The target is a VRR-NUC domain-containing protein.

Target sequence: MTNPAKRKGSSAERAVVEWLKANGYPYADRRLAGATLDKGDISGIPGVTIEIKNHAKLDLAGWTAELEVEMKNDNAWTGVVIHKRKGKGDVGQWYATMPAKVWLALLKKVNGQT

Starting minibinder sequence: DEERKKKEARIKKLEAALPWLEKQQKKQTKAILKEIEKLQKLLEENKGDSKKAAKIAAEIKELQKLYTNFNNSMDSELAEVAKRIEKLKKELQ

The predicted pose of the binder on its target:
């Protein structure tokens, strides 16, 4: 029997996968367990590391530190922690957290300053 | 049987993912290379202004790093998909 925290994490990962599939990433999938190095939770998103959290208590410092390690392991150029927002079933209304420098890199790309 | 059909369907989906991922890789690398080309032209135009030239050269270096990192990431993703396909085909045979 899976513990409740593991079941909540797996449910959140499946929700994000389905949301990504519906929004232009048809081959989004959960990464297989047992990888030698942690590369985040989602495969099939070109060049991007995605970590998913579904915890009542926020740990933004721990989560972003973990994301940075995973981005390096994944050779990603960007990444994000997507974490559940209480009372919101729509993944699009959940939170997206990243180190400010990661966000700034995205902003520069949007504004054509790369 | 049912197990075999599931694995064959999974292989088909993974095989379809390869050209899609390759298309995304080509699209994004082309955009990065185009921006590098624009900056290389700008660098040549500004050779006489050492401060401006240094800024442009640094931006080119950052984009070259982005190009390398993105290609390494995509190559790793493609290799992972190929590995999943190989494993499933081995299990059927």
């Amino acid at each position: 029997m899976t513990n409740p925290a593991k079941r909540k994490g797996s449910s959140a990962e499946r929700a994000v996968v389905e949301w990504l599939k519906a929004n232009g990433y048809p081959y989004a999938d959960r990464r297989l367990a047992g990888a030698t190095l942690d590369k985040g939770d989602i495969s099939g998103i070109p060049g991007v590391t995605i970590e998913i959290k579904n915890h009542a208590k926020l740990d933004l410092a721990g989560w972003t530190a973990e994301l940075e390690v995973e981005m390096k392991n994944d050779n990603a150029w960007t990444g994000v922690v997507i974490h559940k927002r209480k009372g919101k079933g729509d993944v699009g209304q959940w939170y997206a957290t990243m180190p400010a420098k990661v966000w700034l890199a995205l902003l520069k790309k949007v504004n054509g300053q790369t | 049987d049912e197990e075999r059909k599931k694995k064959e369907a999974r292989i088909k989906k993974l095989e379809a993912a390869l050209p899609w991922l390759e298309k995304q890789q080509k699209k994004q690398t082309k955009a990065i290379l185009k921006e590098i080309e624009k900056l290389q032209k700008l660098l040549e135009e500004n050779k006489g202004d050492s401060k401006k030239a240094a800024k442009i050269a640094a931006e080119i270096k950052e984009l070259q790093k982005l190009y390398t990192n993105f290609n390494n990431s995509m190559d790793s993703e493609l290799a992972e998909v190929a590995k999943r396909i190989e494993k499933l085909k081995k299990e059927l045979q």

All structures, and every rise or fall in binding, were predicted by computation and were not checked by experiment.

## Step 1: A17L

A17L, in the binder's first helix, gave a poorer predicted binder than the starting sequence, which remained the working design. Leucine replaced a methyl group with a larger, branched hydrophobic side chain. Neither version could be placed reliably on the target, so no contact explained the loss.

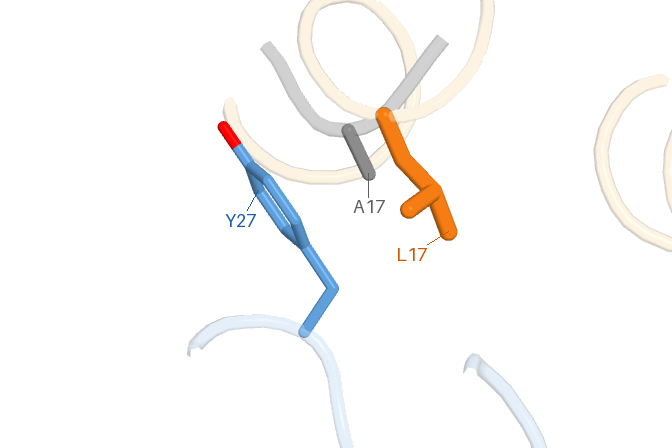
A17L is shown with target Tyr27, with the old side chain in gray, the new one in orange and the target residue in blue. Here and below, any dashes link polar atoms that lie close in one sampled model; the discussion ignores those that don't recur across predictions.

## Step 2: R84E

Computed binding stayed about level with R84E, in the binder's second helix, and the substitution was not kept. It reversed a charge from positive to negative, but with the docking uncertain before and after, neither charge could be assigned a partner on the target.

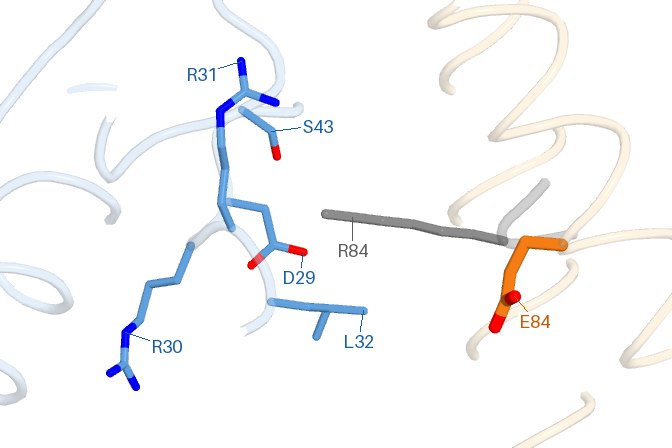
R84E is shown with target Asp29, Arg30, Arg31, Leu32 and Ser43.

## Step 3: L63M

L63M left predicted affinity essentially unchanged, so the working design retained Leu63. This second-helix exchange preserved hydrophobic character while trading a branched side chain for a more flexible one. The binder's position on the target remained unresolved.

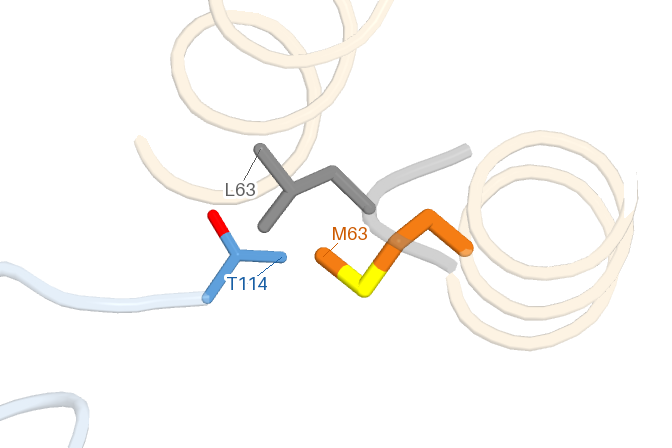
A close-up shows L63M with target Thr114.

## Step 4: A17I

With A17I, the design was less likely to bind, by the model, and alanine stayed. There were no dependable contacts to compare. Isoleucine, like leucine, adds branched aliphatic bulk, and the shared result suggested that this kind of side chain was ill suited to binder position 17.

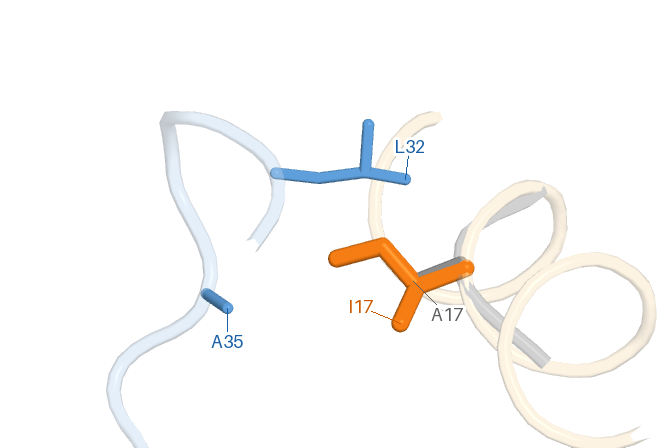
A17I appears with target Leu32 and Ala35, with the old binder overlaid on the new pose.

## Step 5: F70W

Predicted affinity fell with F70W, which was dropped. Tryptophan kept this second-helix position aromatic but brought a larger ring system and a polar NH group. Phenylalanine's smaller ring may have been easier to accommodate, though neither complex was defined well enough to show it.

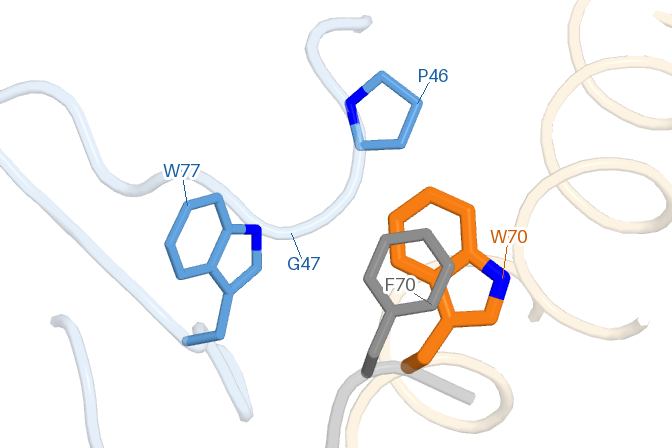
F70W is drawn with target Pro46, Gly47 and Trp77.

## Step 6: E77I

E77I sent computed binding down and was set aside. It removed a negative charge from the binder's second helix and introduced a hydrophobic side chain that branches close to the backbone. Without a trustworthy pose for either version, those effects could not be separated.

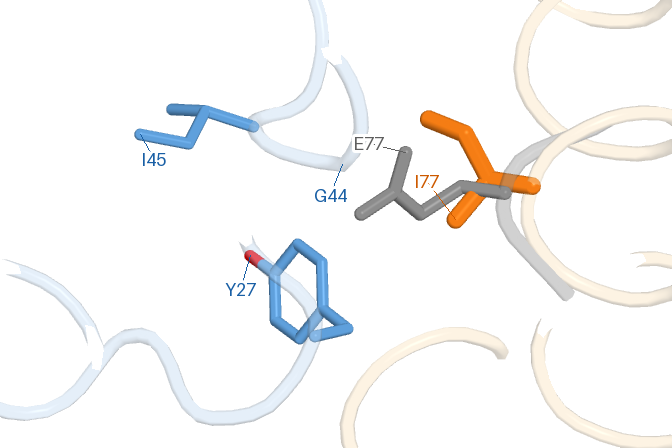
E77I is shown with target Tyr27, Gly44 and Ile45, with the old binder superimposed on the new pose.

## Step 7: E77A

E77A also made a poorer predicted binder, and the working design kept Glu77. Alanine is small and favors helices, so bulk or helix strain was an unlikely common cause of the two losses at this position. The missing carboxylate was a more plausible one, although the contacts remained uncertain.

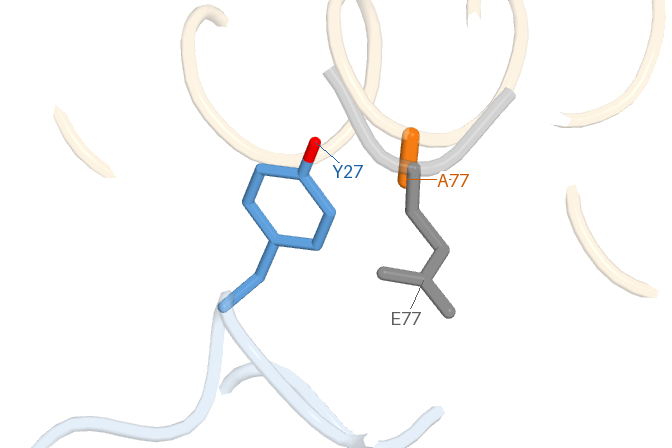
With the old binder laid over the new pose, E77A appears with target Tyr27.

## Step 8: E77F

By the model, E77F made binding less likely, and it was discarded. Phenylalanine offers a broad surface for packing but cannot form glutamate's salt bridges or side-chain hydrogen bonds. The ring apparently did not make up for the acid, and no well-defined interface emerged.

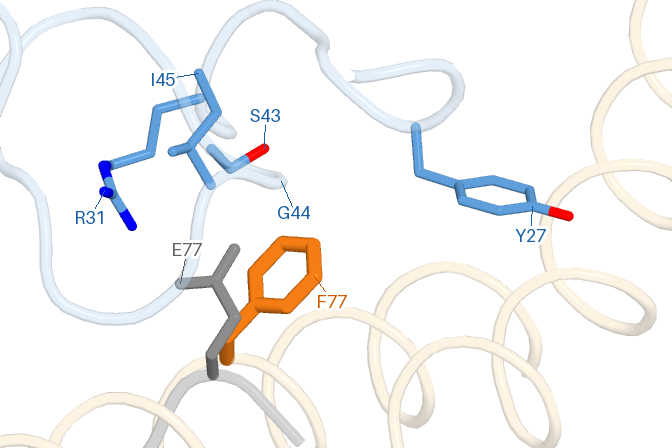
E77F is pictured with target Tyr27, Arg31, Ser43, Gly44 and Ile45.

## Step 9: S73E

Computed binding went down with S73E, so serine stayed in the binder's second helix. A short, neutral hydrogen-bonding side chain had become a longer, negatively charged one. Either length or charge could have mattered, and the docking was too doubtful to say which.

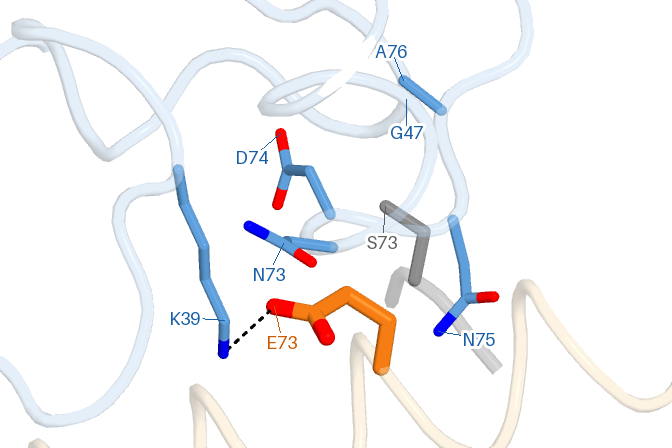
S73E is shown with target Lys39, Gly47, Asn73, Asp74, Asn75 and Ala76.

## Step 10: S73V

S73V lowered predicted affinity and was not carried forward. Neither version had reliable contacts. Valine and charged glutamate both lack serine's ability to donate a side-chain hydrogen bond, which suggested that binder position 73 might prefer a neutral polar group.

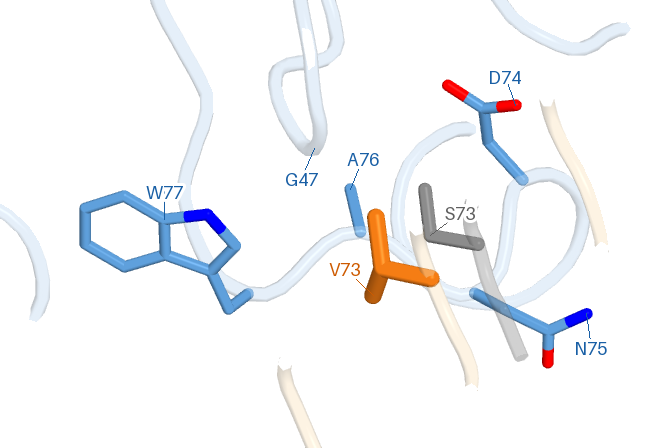
The view shows S73V with target Gly47, Asp74, Asn75, Ala76 and Trp77.

## Step 11: L21I

The L21I variant was a poorer predicted binder, leaving Leu21 in the working design's first helix. Isoleucine matches leucine in size but branches nearer the backbone and is somewhat less suited to helices. Shape or helix preference may therefore have mattered, though no settled pose supported either reading.

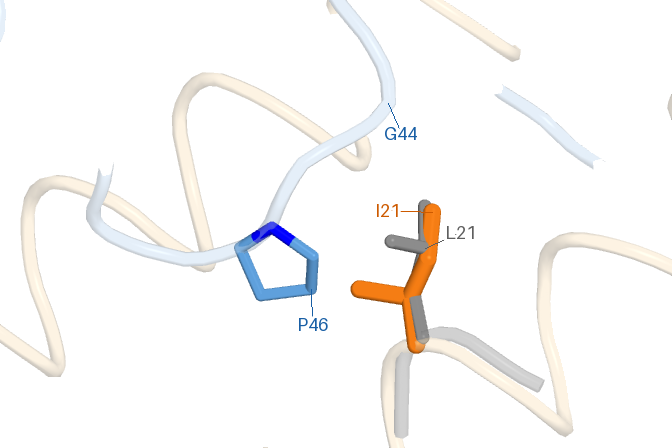
L21I is drawn with target Gly44 and Pro46.

## Step 12: A17Y

A17Y was about as likely to bind as the working design, by the model, and was not adopted. Tyrosine is larger than leucine or isoleucine, so size alone could not account for their losses at binder position 17. The still ambiguous docking did not reveal why a flat ring was tolerated.

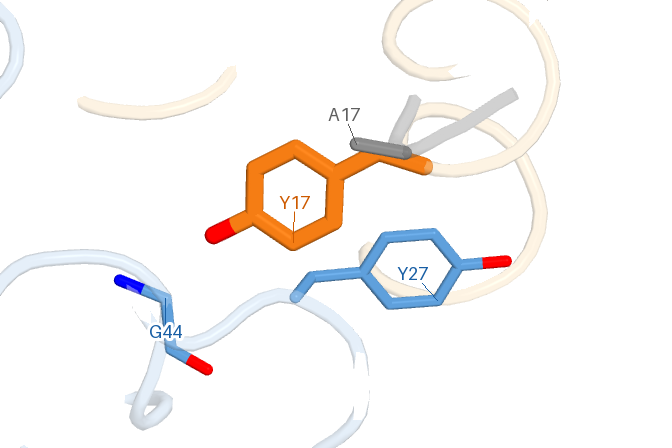
A17Y appears with target Tyr27 and Gly44.

## Step 13: E77G

Predicted affinity fell with E77G, and glutamate was again retained. Glycine removes the side chain and tends to loosen a helix. Contacts could not be assigned, but branched, small and aromatic replacements had also lost ground here, pointing to the binder's acidic group as the useful feature.

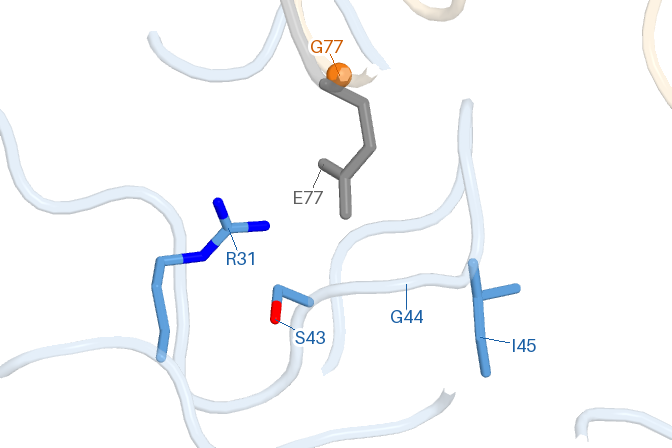
E77G is shown with target Arg31, Ser43, Gly44 and Ile45.

## Step 14: L39F

L39F made little difference to computed binding and was left out. Exchanging an aliphatic side chain for an aromatic one kept this first-helix position hydrophobic, and the binder still had no clear placement on the target.

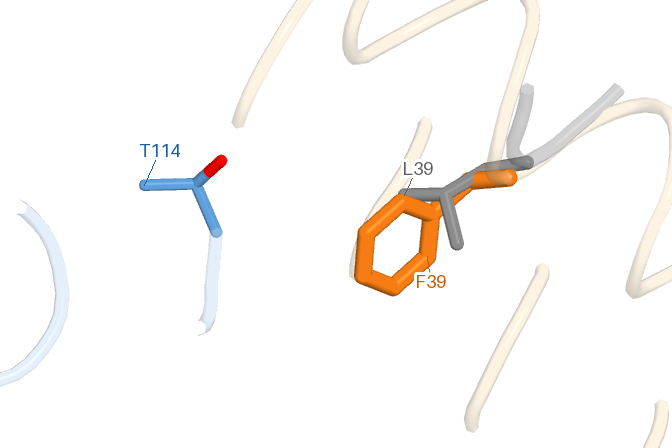
L39F is pictured with target Thr114, with the old binder overlaid on the new pose.

## Step 15: R84F

Predicted affinity held roughly steady with R84F, so the working design kept arginine. A hydrophobic ring in place of the long, positive side chain mattered no more than charge reversal had, and the interface stayed undefined.

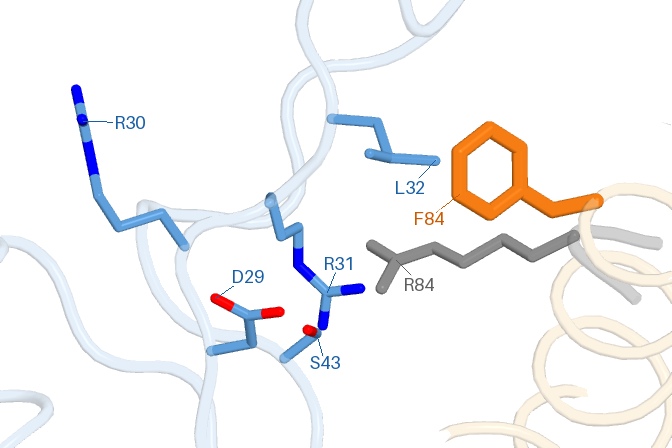
R84F is drawn with target Asp29, Arg30, Arg31, Leu32 and Ser43.

## Step 16: R84W

R84W gave neither a better nor a poorer predicted binder and was not kept. Basic, acidic and aromatic residues had now performed alike at binder position 84. Since none produced a dependable pose, this tolerance might not extend to a well-docked binder.

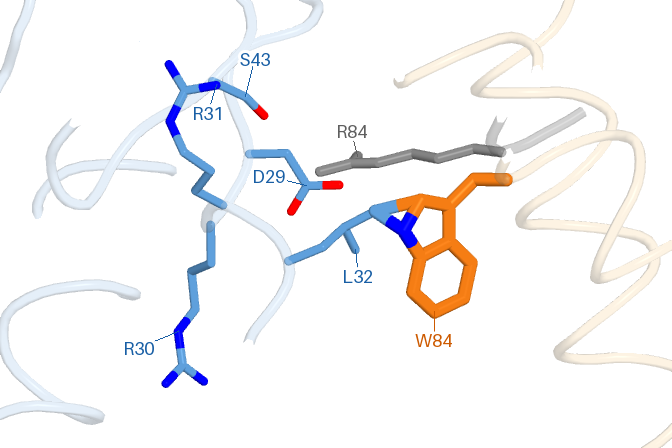
A close-up shows R84W with target Asp29, Arg30, Arg31, Leu32 and Ser43.

## Step 17: L21S

With L21S, computed binding went down, and leucine remained. Serine is small and polar, but hydrophobic isoleucine had also done worse. Leucine's particular shape or its stronger helix preference could explain both results, though the contacts were too uncertain to confirm this.

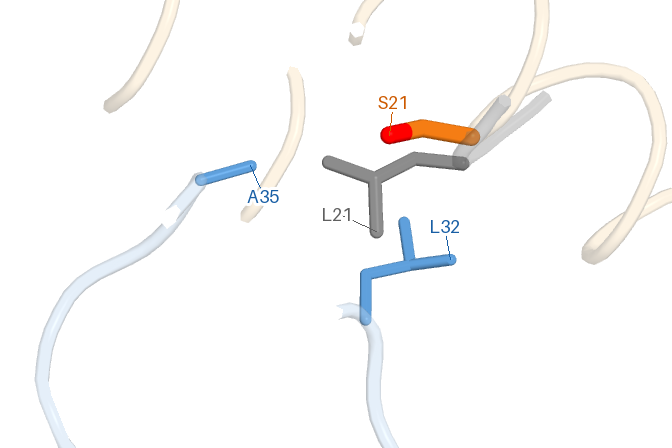
L21S appears with target Leu32 and Ala35, with the old binder superimposed on the new pose.

## Step 18: K13F

K13F, in the first helix, made a far better predicted binder and became the working design. With lysine there, the binder had no reliable placement. With phenylalanine it took up a defined pose, in which the new ring lay against target Tyr27 and Asp29.

Lysine is flexible and its charge is costly to shield from water, whereas phenylalanine presents a rigid, nonpolar face well suited to a tyrosine neighbor. The ring plausibly supplied an anchor that let the rest of the interface settle. Although target Asp29 might seem a natural partner for lysine, the prediction strongly preferred aromatic packing at this position.

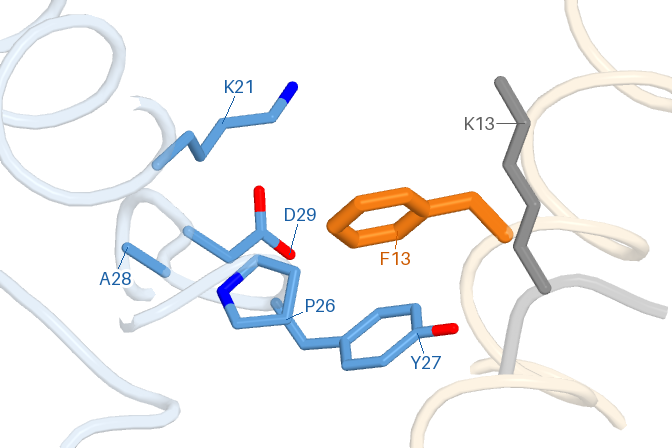
K13F is shown with target Lys21, Pro26, Tyr27, Ala28 and Asp29.

## Step 19: S73N

Predicted affinity rose when S73N was added to K13F, and both were carried forward. Binder Ser73 had formed a hydrogen bond to the backbone of target Asp74 and rested against target Asn75. Asparagine preserved those interactions and added hydrogen bonds to the target's Gly47 backbone and Asp74 side chain.

The amide reaches farther than a hydroxyl and can both donate and accept hydrogen bonds, which probably let it link these two parts of the target. This also fitted the earlier losses: valine has no polar side-chain group, and glutamate would bring negative charge near target Asp74. Those substitutions were made without K13F, however, so the comparison was indirect.

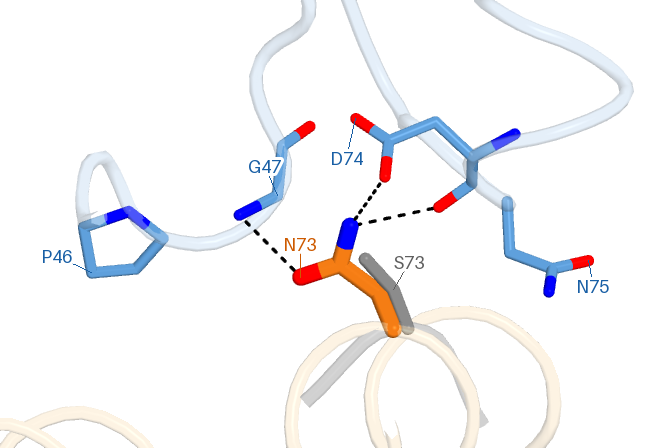
S73N is drawn with target Pro46, Gly47, Asp74 and Asn75.

## The resulting design

The best design combined K13F and S73N. It was a far better predicted binder than the start, and its interface was modelled with confidence.

Final sequence: DEERKKKEARIKFLEAALPWLEKQQKKQTKAILKEIEKLQKLLEENKGDSKKAAKIAAEIKELQKLYTNFNNNMDSELAEVAKRIEKLKKELQ

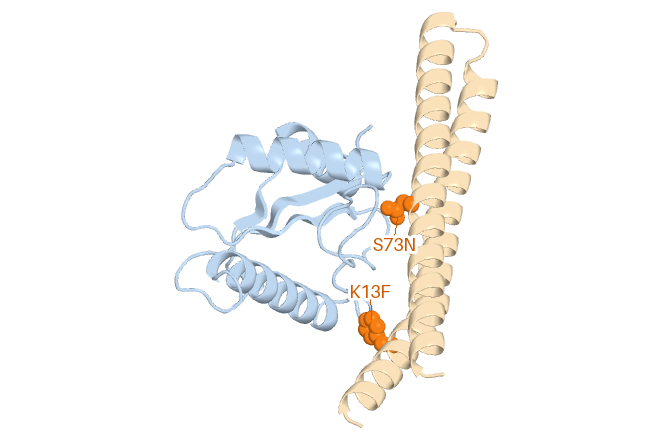
The whole final complex is shown with the target in pale blue, the binder in pale orange and the substituted side chains, Phe13 and Asn73, as orange spheres.

## What the target wants from a binder

On the binder's first helix, the predictions favored a largely nonpolar face against the target's loops, above all phenylalanine at position 13. In the final model, binder Phe13, Ala16, Ala17 and Trp20 gathered around target Tyr27, with Trp20 also meeting target Pro26 and Pro46. Binder Leu21 lay against target Gly44, and binder Gln24 against target Pro46. Binder Arg10 formed a salt bridge with target Asp29, so that acid had a positive partner without a lysine at position 13.

On the second helix, the predictions favored phenylalanine at 70, a neutral amide at 73 and an acid at 77. Binder Phe70 and Met74 covered target Pro46, next to the hydrogen bonds made by binder Asn73. Binder Glu77 formed a salt bridge with target Arg31 and a hydrogen bond to the backbone of target Gly44. These may explain why every replacement tried there did worse, even though the glutamate sat near the like charge of target Asp74.

Binder Glu80 also paired with target Arg31, while binder Ser76 and Glu59 made hydrogen bonds to target Lys39 and Thr114, respectively; none of these binder positions was varied. Binder Arg84 touched target Leu32, but substitutions there, as at 39 and 63, had made little difference.

The predictions argued against leucine or isoleucine at binder position 17, isoleucine or serine at 21, tryptophan at 70, glutamate or valine at 73, and loss of the acid at 77. Those cautions came from designs with uncertain docking, so their structural reasons remained inferences. The clearest predicted preferences were an aromatic ring against target Tyr27 and an uncharged hydrogen-bonding side chain reaching target Gly47 and Asp74.